Client: This site poses a mixed chemical problem. It is rich in aromatic and greasy side chains, which reward close packing, but acids and an arginine sit among them, so a binder must bury hydrophobic surface and still answer charge. The target is an Imm33 domain-containing immunity protein from Stenotrophomonas, and the binder is a nanobody. All structures and outcomes we discuss are computed; nothing has been measured at the bench.

Target sequence: MAQQAEVCKRYGAEIDMPEAESKLGLTPSAACGVLPIHGLRHLPRGDASGWYVWSGDYSEDPDFFEPLHVNHALSSAMVFARYLALPPGWRFLIGADGYEDVWYDASLLATE
Starting nanobody: QVQLQESGGGSVQPGGSLTLSCAASGYTDSTYREGWFRQAPGKENEGVAAILTSTGQITYADSVKGRFTISRDNAKDTVYLRMNSLKPEDTAIYYCASLKLSPLPPDDKMYWGQGTQVTVSS

A model of the two together, with the target as the first chain:
């Protein structure tokens, strides 16, 4: 929680922690920390937190994103976990040597 | 089809300056997150700076803050990286990059230039 709150404060975002039992979409490469890691957040829907996290080129394969419970990403200390309290509409890109790019994209809120 | 062409690389002494340019062609009405990455021999690609085509929001890597400035010419779809106070540690191939933004993650696409060499040697 402290890392998540620090990120939100740094970017002037409200803290919007997803439900622990909710799910995010995650590629295996991003789970393993292959950089750069991209993330974006839609509005939560059902058991979906709205988070999609990936690295590498996108594939149209419907199984490209695999579901993962948010509490598992947090407990495993995945490198992107500190961003997960950013509200819907936020994006990030994580690079080598601590490179962090976080920005707001209102167009994400038009998709439900 | 988005294509990115870098220019402006070269050799300078420590403390020198260079300006890199990246001309984009093939942009659509989408928003793009444009930026620069660099790769030194034996190291991973490192992000340097980024700018958003819609709002102009900028990010810098900590290692370049205060020394480098990113900007863009909206009419020419050209991004610039003004590099001042160059150090030997800045020696790398600099790649222009552009992420086409989509509300749906499957539609995001990242484009890369061919790279331009910057060498800072004493």
């Amino acid at each position: 929680m402290a890392q998540q709150a620090e990120v939100c404060k740094r970017y002037g975002a409200e803290i919007d922690m997803p439900e622990a039992e909710s799910k995010l979409g995650l590629t295996p490469s991003a789970a393993c920390g292959v950089l750069p890691i991209h993330g974006l957040r839609h509005l939560p829907r059902g058991d979906a937190s709205g988070w999609y996290v990936w690295s590498g080129d996108y594939s149209e394969d419907p199984d490209f994103f695999e579901p993962l419970h948010v509490n598992h990403a947090l407990s495993s200390a995945m490198v992107f976990a500190r961003y997960l309290a950013l509200p819907p509409g936020w994006r990030f890109l994580i690079g080598a040597d601590g490179y962090e790019d976080v920005w707001y994209d209102a167009s994400l809120l038009a998709t439900e | 089809q988005v294509q990115l062409q870098e220019s402006g690389g070269g050799s300078v002494q420590p403390g020198g300056s260079l300006t890199l340019s990246c001309a984009a062609s093939g942009y659509t009405d989408s928003t793009y997150r444009e930026g620069w990455f660099r790769q030194a021999p034996g190291k991973e690609n490192e992000g340097v700076a980024a700018i958003l085509t819609s709002t102009g929001q900028i990010t810098y890597a900590d290692s370049v803050k205060g020394r480098f400035t990113i900007s863009r010419d909206n009419a020419k779809d050209t991004v610039y990286l003004r590099m001042n106070s160059l150090k030997p540690e800045d020696t790398a191939i600099y790649y222009c990059a552009s992420l086409k933004l989509s509300p749906l993650p499957p539609d995001d696409k990242m484009y890369w230039g061919q790279g331009t060499q910057v060498t800072v040697s004493s």

What does the template do at the start?

Consultant: In the model, binder R33 in CDR1 forms a salt bridge with target D101 and lies against target W103. L52, Q57 and T59 in CDR2 cover the same region. CDR3 does the rest: P105 sits among target L40, Y52, W54 and F65, while D108 pairs with target R91. One blemish is framework E46, an acid close to target D97.

Client: Take P103W first, in the middle of CDR3. What does trading a small, rigid ring for a large aromatic one do?

Consultant: It outperforms the template in silico, so W103 is carried forward. P103 offers only a backbone H-bond to target H42. W103 keeps that bond, packs against target H42, L108 and E112, and its side chain H-bonds to the backbone of L108 and A110. The likely reason is that tryptophan brings both a broad aromatic surface and a polar NH.

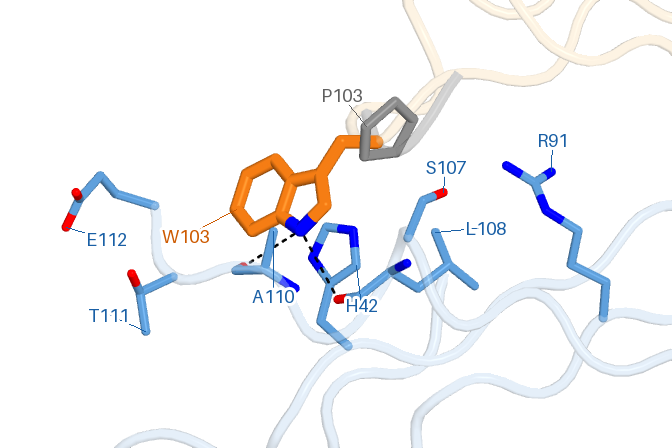
P103W on the binder, old side chain gray and new one orange, with target residues including H42, L108, A110 and E112 in blue. Dashes in these pictures mark polar contacts in a single prediction; the text follows the consensus of the predictions, so the two can differ.

Client: Next is P106S, further along CDR3: a small polar residue for a proline.

Consultant: This variant performs on a par with the template in silico, and P106 stays. Both residues touch target Y58, and framework F37 picks up target L93 in the new model. Serine is about as small as proline, so it probably reaches no more of the target.

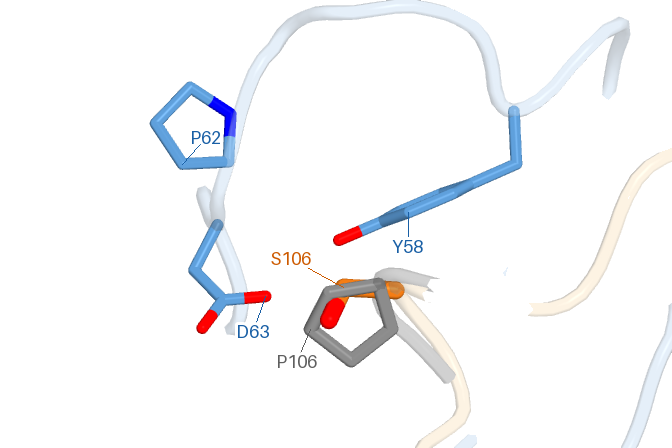
P106S on the binder, with target Y58, P62 and D63.

Client: And the neighbouring D107G, which removes a charge and the whole side chain?

Consultant: It falls far short of the template in silico, so D107 stays. D107 has no lasting contact with the target, and G107 only grazes Y58. The visible losses are nearby: W103 no longer H-bonds to the backbone of target L108, and P105 comes away from target W54. Glycine is flexible, so the loop may be settling differently, but that is an inference.

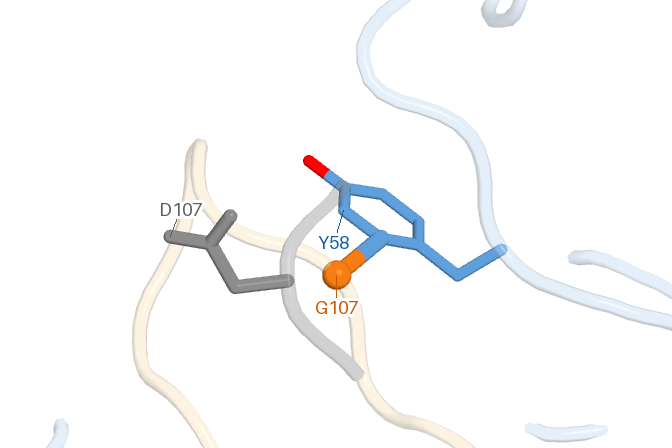
D107G on the binder, with target Y58.

Client: What about S102Y, just before the tryptophan? It puts a bulky aromatic where a small polar residue sits.

Consultant: It underperforms by a wide margin in silico, and S102 is kept. The backbone H-bond from position 102 to target R91 survives the swap. What goes missing is the side-chain H-bond from W103 to the backbone of target L108. Tyrosine's size probably disturbs its neighbour.

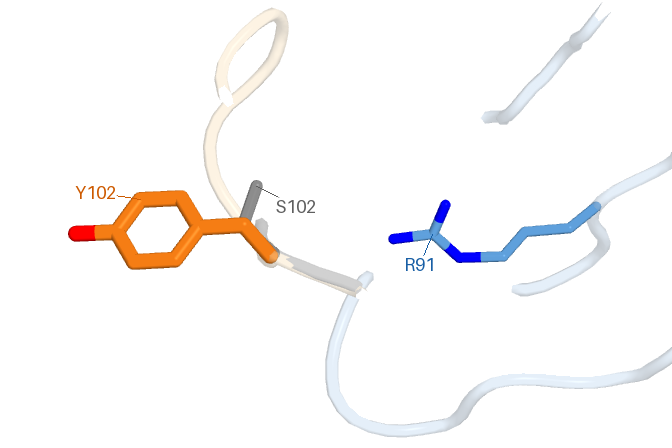
S102Y on the binder, with target R91.

Client: Now three CDR3 swaps together: L99Y, W103G and P105S.

Consultant: The trio underperforms badly in silico, and none of it is kept. L99 packs against target H38, whereas Y99 hardly meets it. G103 loses the tryptophan's packing and H-bonds, leaving faint contact with target R91, S107 and L108. S105 gives up the whole pocket of L40, Y52, W54 and F65. Lost hydrophobic surface is a fair explanation, but the blame can't be divided among the three.

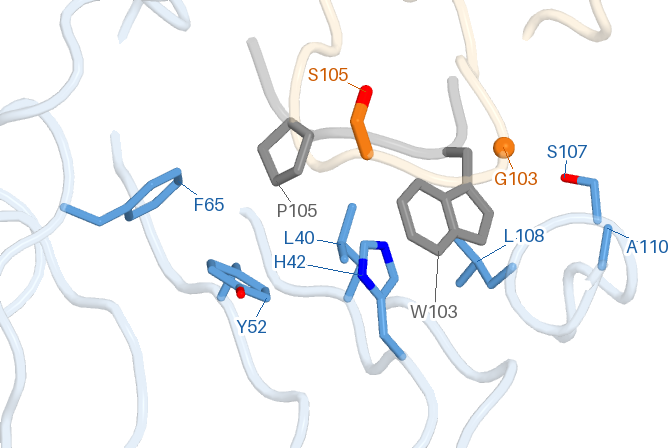
W103G and P105S on the binder, with target residues including L40, Y52, F65 and L108.

Client: Another trio: P106S, D107G and D108Q. The last replaces an acid with its neutral, polar relative.

Consultant: Together they outperform the template in silico, so S106, G107 and Q108 all join W103 in it. S106 still touches target Y58, and G107 makes no lasting contact. Q108 stays against target W54 but swaps the salt bridge with target R91 for an H-bond. The contacts don't explain the gain. P106S alone changes little and D107G alone does harm, so the benefit depends on the combination, and D108Q is never tested by itself.

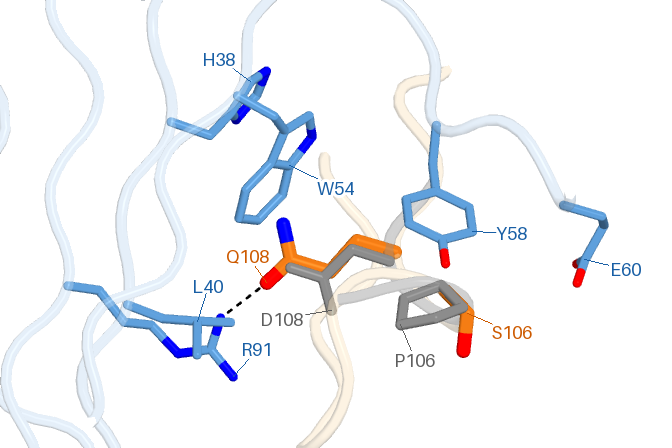
P106S and D108Q on the binder, with target residues including W54, Y58 and R91.

Client: Then L52G in CDR2, with W103I and M110Y in CDR3?

Consultant: This variant underperforms in silico, and the template is unchanged. G52 drops L52's packing on target W103. I103 keeps the backbone H-bond to target H42 and touches S107 and L108, but loses the side-chain H-bonds. Y110 gains packing on target H38, just as L99 lets go of it. On balance, less surface and less polarity probably cost more than the tyrosine returns, though the swaps aren't separated.

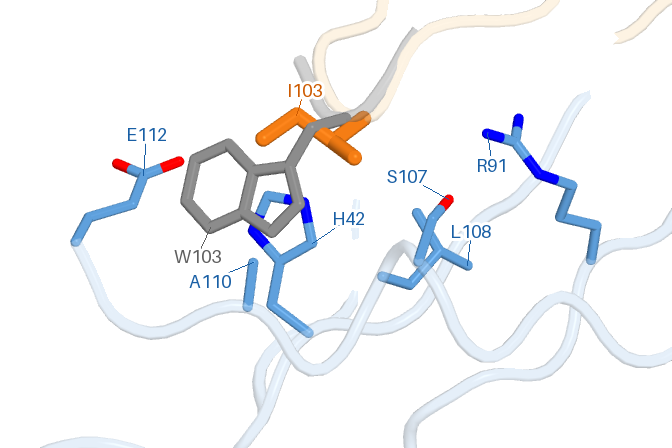
W103I on the binder, with target residues including H42, S107, L108 and A110.

Client: A50Y puts a large aromatic in CDR2 in place of a very small residue. How does it do?

Consultant: It lands far below the template in silico, so A50 remains. A50 makes only slight contact with target Y99 and D101. With Y50 the model can't place the binder reliably, which leaves no new contacts to interpret. Tyrosine is much larger than alanine, so crowding is a plausible cause.

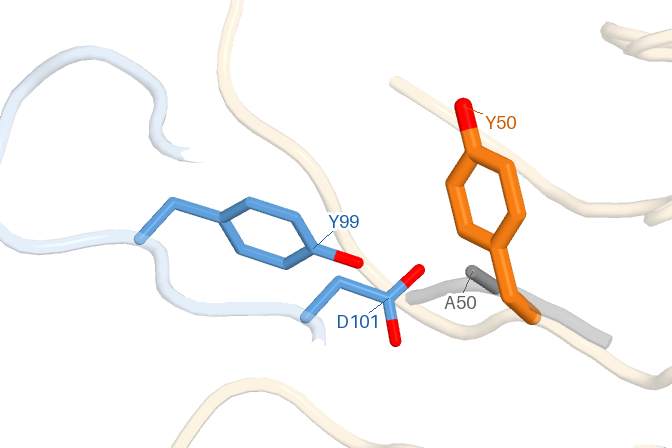
A50Y on the binder, with target Y99 and D101.

Client: Next, R33D in CDR1 with L99F in CDR3.

Consultant: The pair underperforms severely in silico, and both original residues stay. R33 holds the salt bridge with target D101 and packs on target W103; L99 packs on target H38. The variant yields no dependable placement. Reversing the charge at 33 would set acid against acid, a likely problem, but L99F changes too, so the pair can't be untangled.

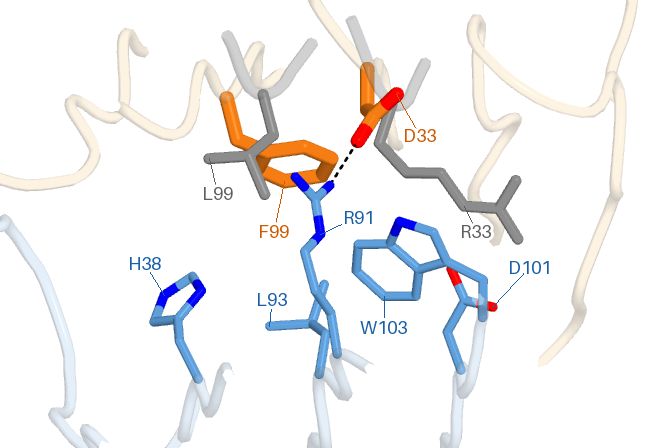
R33D and L99F on the binder, with target residues including H38, D101 and W103.

Client: W103I again, now with S106P and Q108A?

Consultant: That trio ranks far below the template in silico and is set aside. I103 keeps the backbone H-bond to target H42 but loses the tryptophan's side-chain H-bonds. P106 touches target Y58 as S106 does. A108 still meets target W54, yet it can't H-bond to target R91, and P105 loses W54 as well. Missing polar groups at 103 and 108 may both matter; the variant doesn't say which matters more.

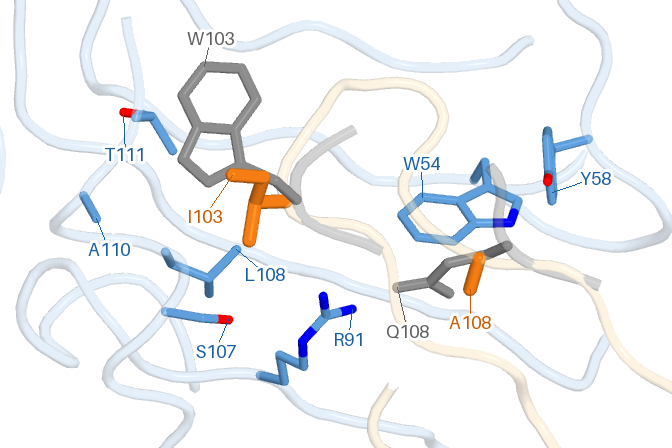
W103I and Q108A on the binder, with target residues including H42's neighbours in the fold, W54, R91 and L108.

Client: A50G in CDR2, with L101H and W103F in CDR3?

Consultant: It underperforms heavily in silico, so the template keeps A50, L101 and W103. In the template, L101 packs on target R91 and W103. The variant gives no trustworthy pose, so no replacement contacts can be read. Histidine is more polar than leucine, and phenylalanine can't form tryptophan's side-chain H-bonds; either could contribute, as could the glycine.

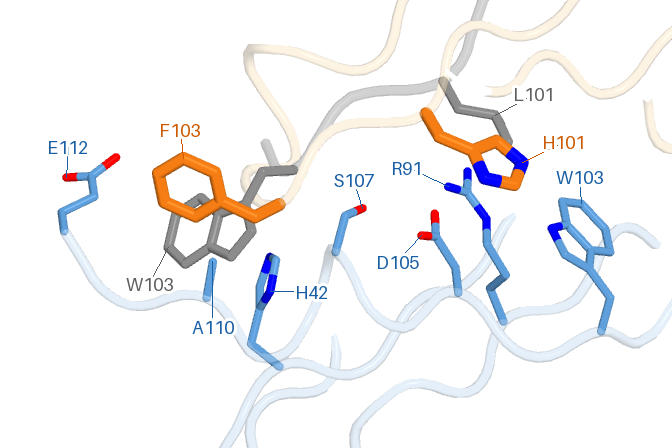
L101H and W103F on the binder, with target residues including H42, R91, W103 and A110.

Client: What if W103I comes with L104D and S106P?

Consultant: This one underperforms in silico, and nothing is carried forward. D104 gains an H-bond to target H42, which L104 only brushes. P106 keeps the contact with target Y58. I103 retains its backbone H-bond to H42 but packs only on target S107 and T111. The new H-bond doesn't make up the deficit, perhaps because the tryptophan's larger surface is gone.

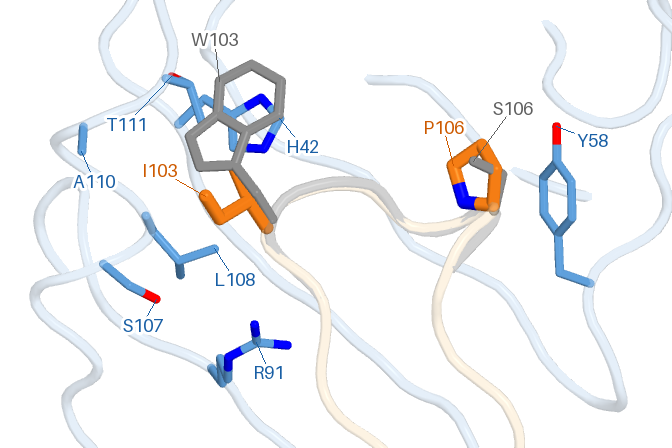
W103I and S106P on the binder, with target residues including H42, Y58, S107 and T111.

Client: D29S, in CDR1, exchanges an acid for a small neutral residue. Any effect?

Consultant: It matches the template in silico, so D29 stays. Neither residue makes a lasting contact with the target, which fits the flat result.

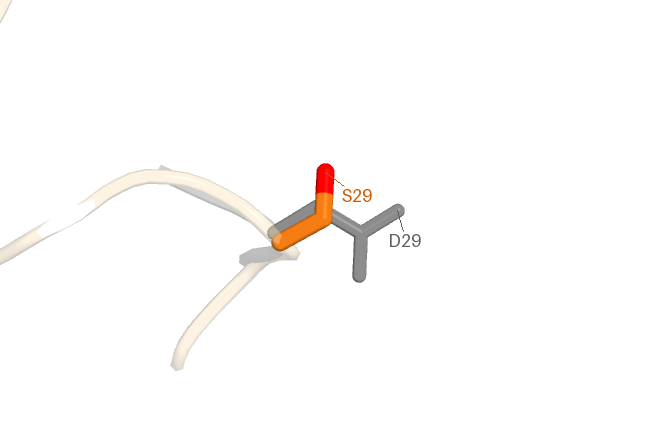
D29S on the binder, with no target residue close enough to be drawn.

Client: Now L104N with S106I: one position turns polar, the other greasy.

Consultant: The pair outperforms the template in silico, and N104 and I106 are carried forward. S106 touches only target Y58, while I106 packs against target E60, P62 and F65. N104 makes no lasting contact. Elsewhere F37 reaches target L93, L99 moves from target H38 to W103, and P105 gives up W54 and Y58. Isoleucine's added greasy surface is the likeliest source of the gain, but L104N isn't tested apart from it.

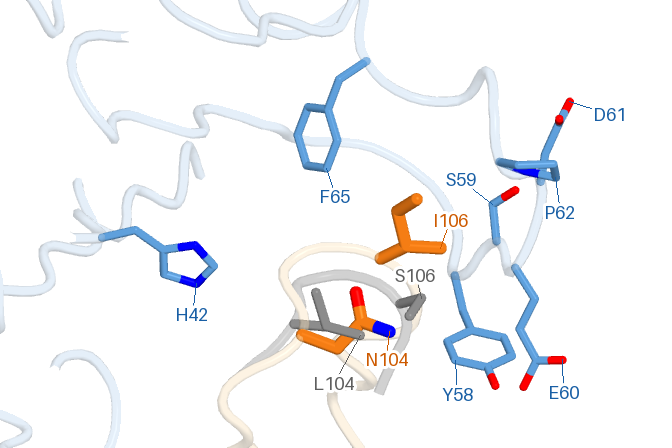
L104N and S106I on the binder, with target residues including H42, E60, P62 and F65.

Client: R33L and T59S together, in CDR1 and CDR2?

Consultant: They underperform by a large margin in silico, so R33 and T59 stay. L33 still lies against target D101 and W103 but can't form the salt bridge. S59 keeps its H-bond to D101 and its packing on target Y99. Q57 gains an H-bond to the backbone of target V102, while F37, A61 and L99 each lose a hydrophobic contact. Losing the positive charge is a probable cause, though T59S may add to it.

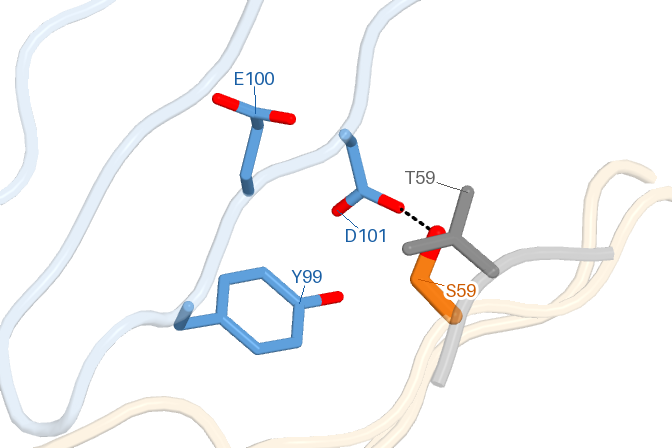
T59S on the binder, with target Y99, E100 and D101.

Client: And W103Y, one aromatic for another with a polar group?

Consultant: It draws level with the template in silico, and W103 is retained. Y103 keeps the backbone H-bond to target H42 and the packing on H42 and L108. It loses contact with A110 and E112, along with the side-chain H-bonds to the backbone of L108 and A110. Tyrosine is also large, aromatic and partly polar, which may be enough here.

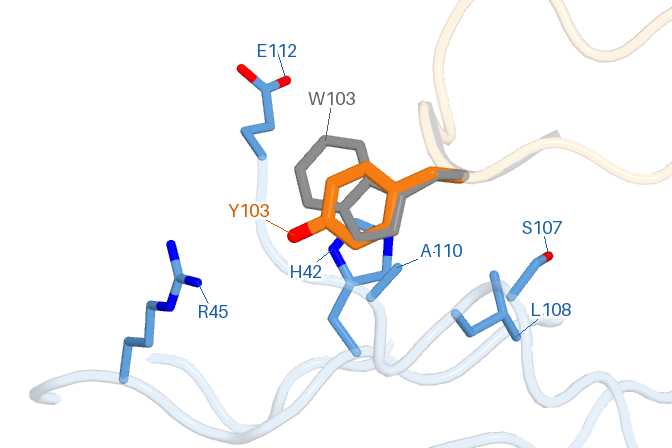
W103Y on the binder, with target residues including H42, L108, A110 and E112.

Client: So which design stands as the overall best?

Consultant: The template with P103W, L104N, P106I, D107G and D108Q. It far outperforms the starting design in silico, and its predicted interface is confident.

Final nanobody: QVQLQESGGGSVQPGGSLTLSCAASGYTDSTYREGWFRQAPGKENEGVAAILTSTGQITYADSVKGRFTISRDNAKDTVYLRMNSLKPEDTAIYYCASLKLSWNPIGQKMYWGQGTQVTVSS

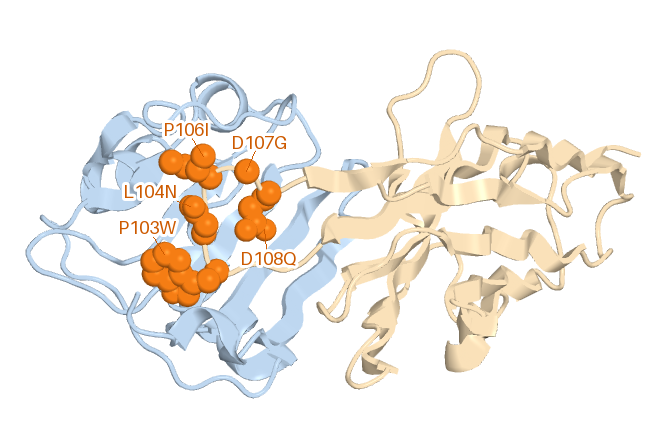
The whole final complex, target pale blue and binder pale orange, with the changed side chains as orange spheres.

Client: What does this target want from a binder?

Consultant: The predictions favor a large aromatic with a polar group at 103: tryptophan or tyrosine. Isoleucine, glycine and phenylalanine appear only in losing combinations, so their individual costs are unknown. At 106, a greasy side chain that reaches target E60, P62 and F65 looks best, with the caveat that isoleucine arrives alongside L104N. Proline and serine there are interchangeable when compared directly.

Keep a positive charge at 33 to face target D101; both replacements fail, though each has a partner swap. Keep P105 in its hydrophobic pocket and L101 against target R91 and W103, on similarly shared evidence. At 108, glutamine serves well beside target W54 and R91, while alanine loses the H-bond. Avoid bulk at 50 and 102, where tyrosine alone does harm. Treat G107 as dependent on its neighbours: it hurts alone but belongs to a winning set. Position 29 seems free to vary. E46 still sits near target D97, and replacing that acid is a reasonable idea that remains untested.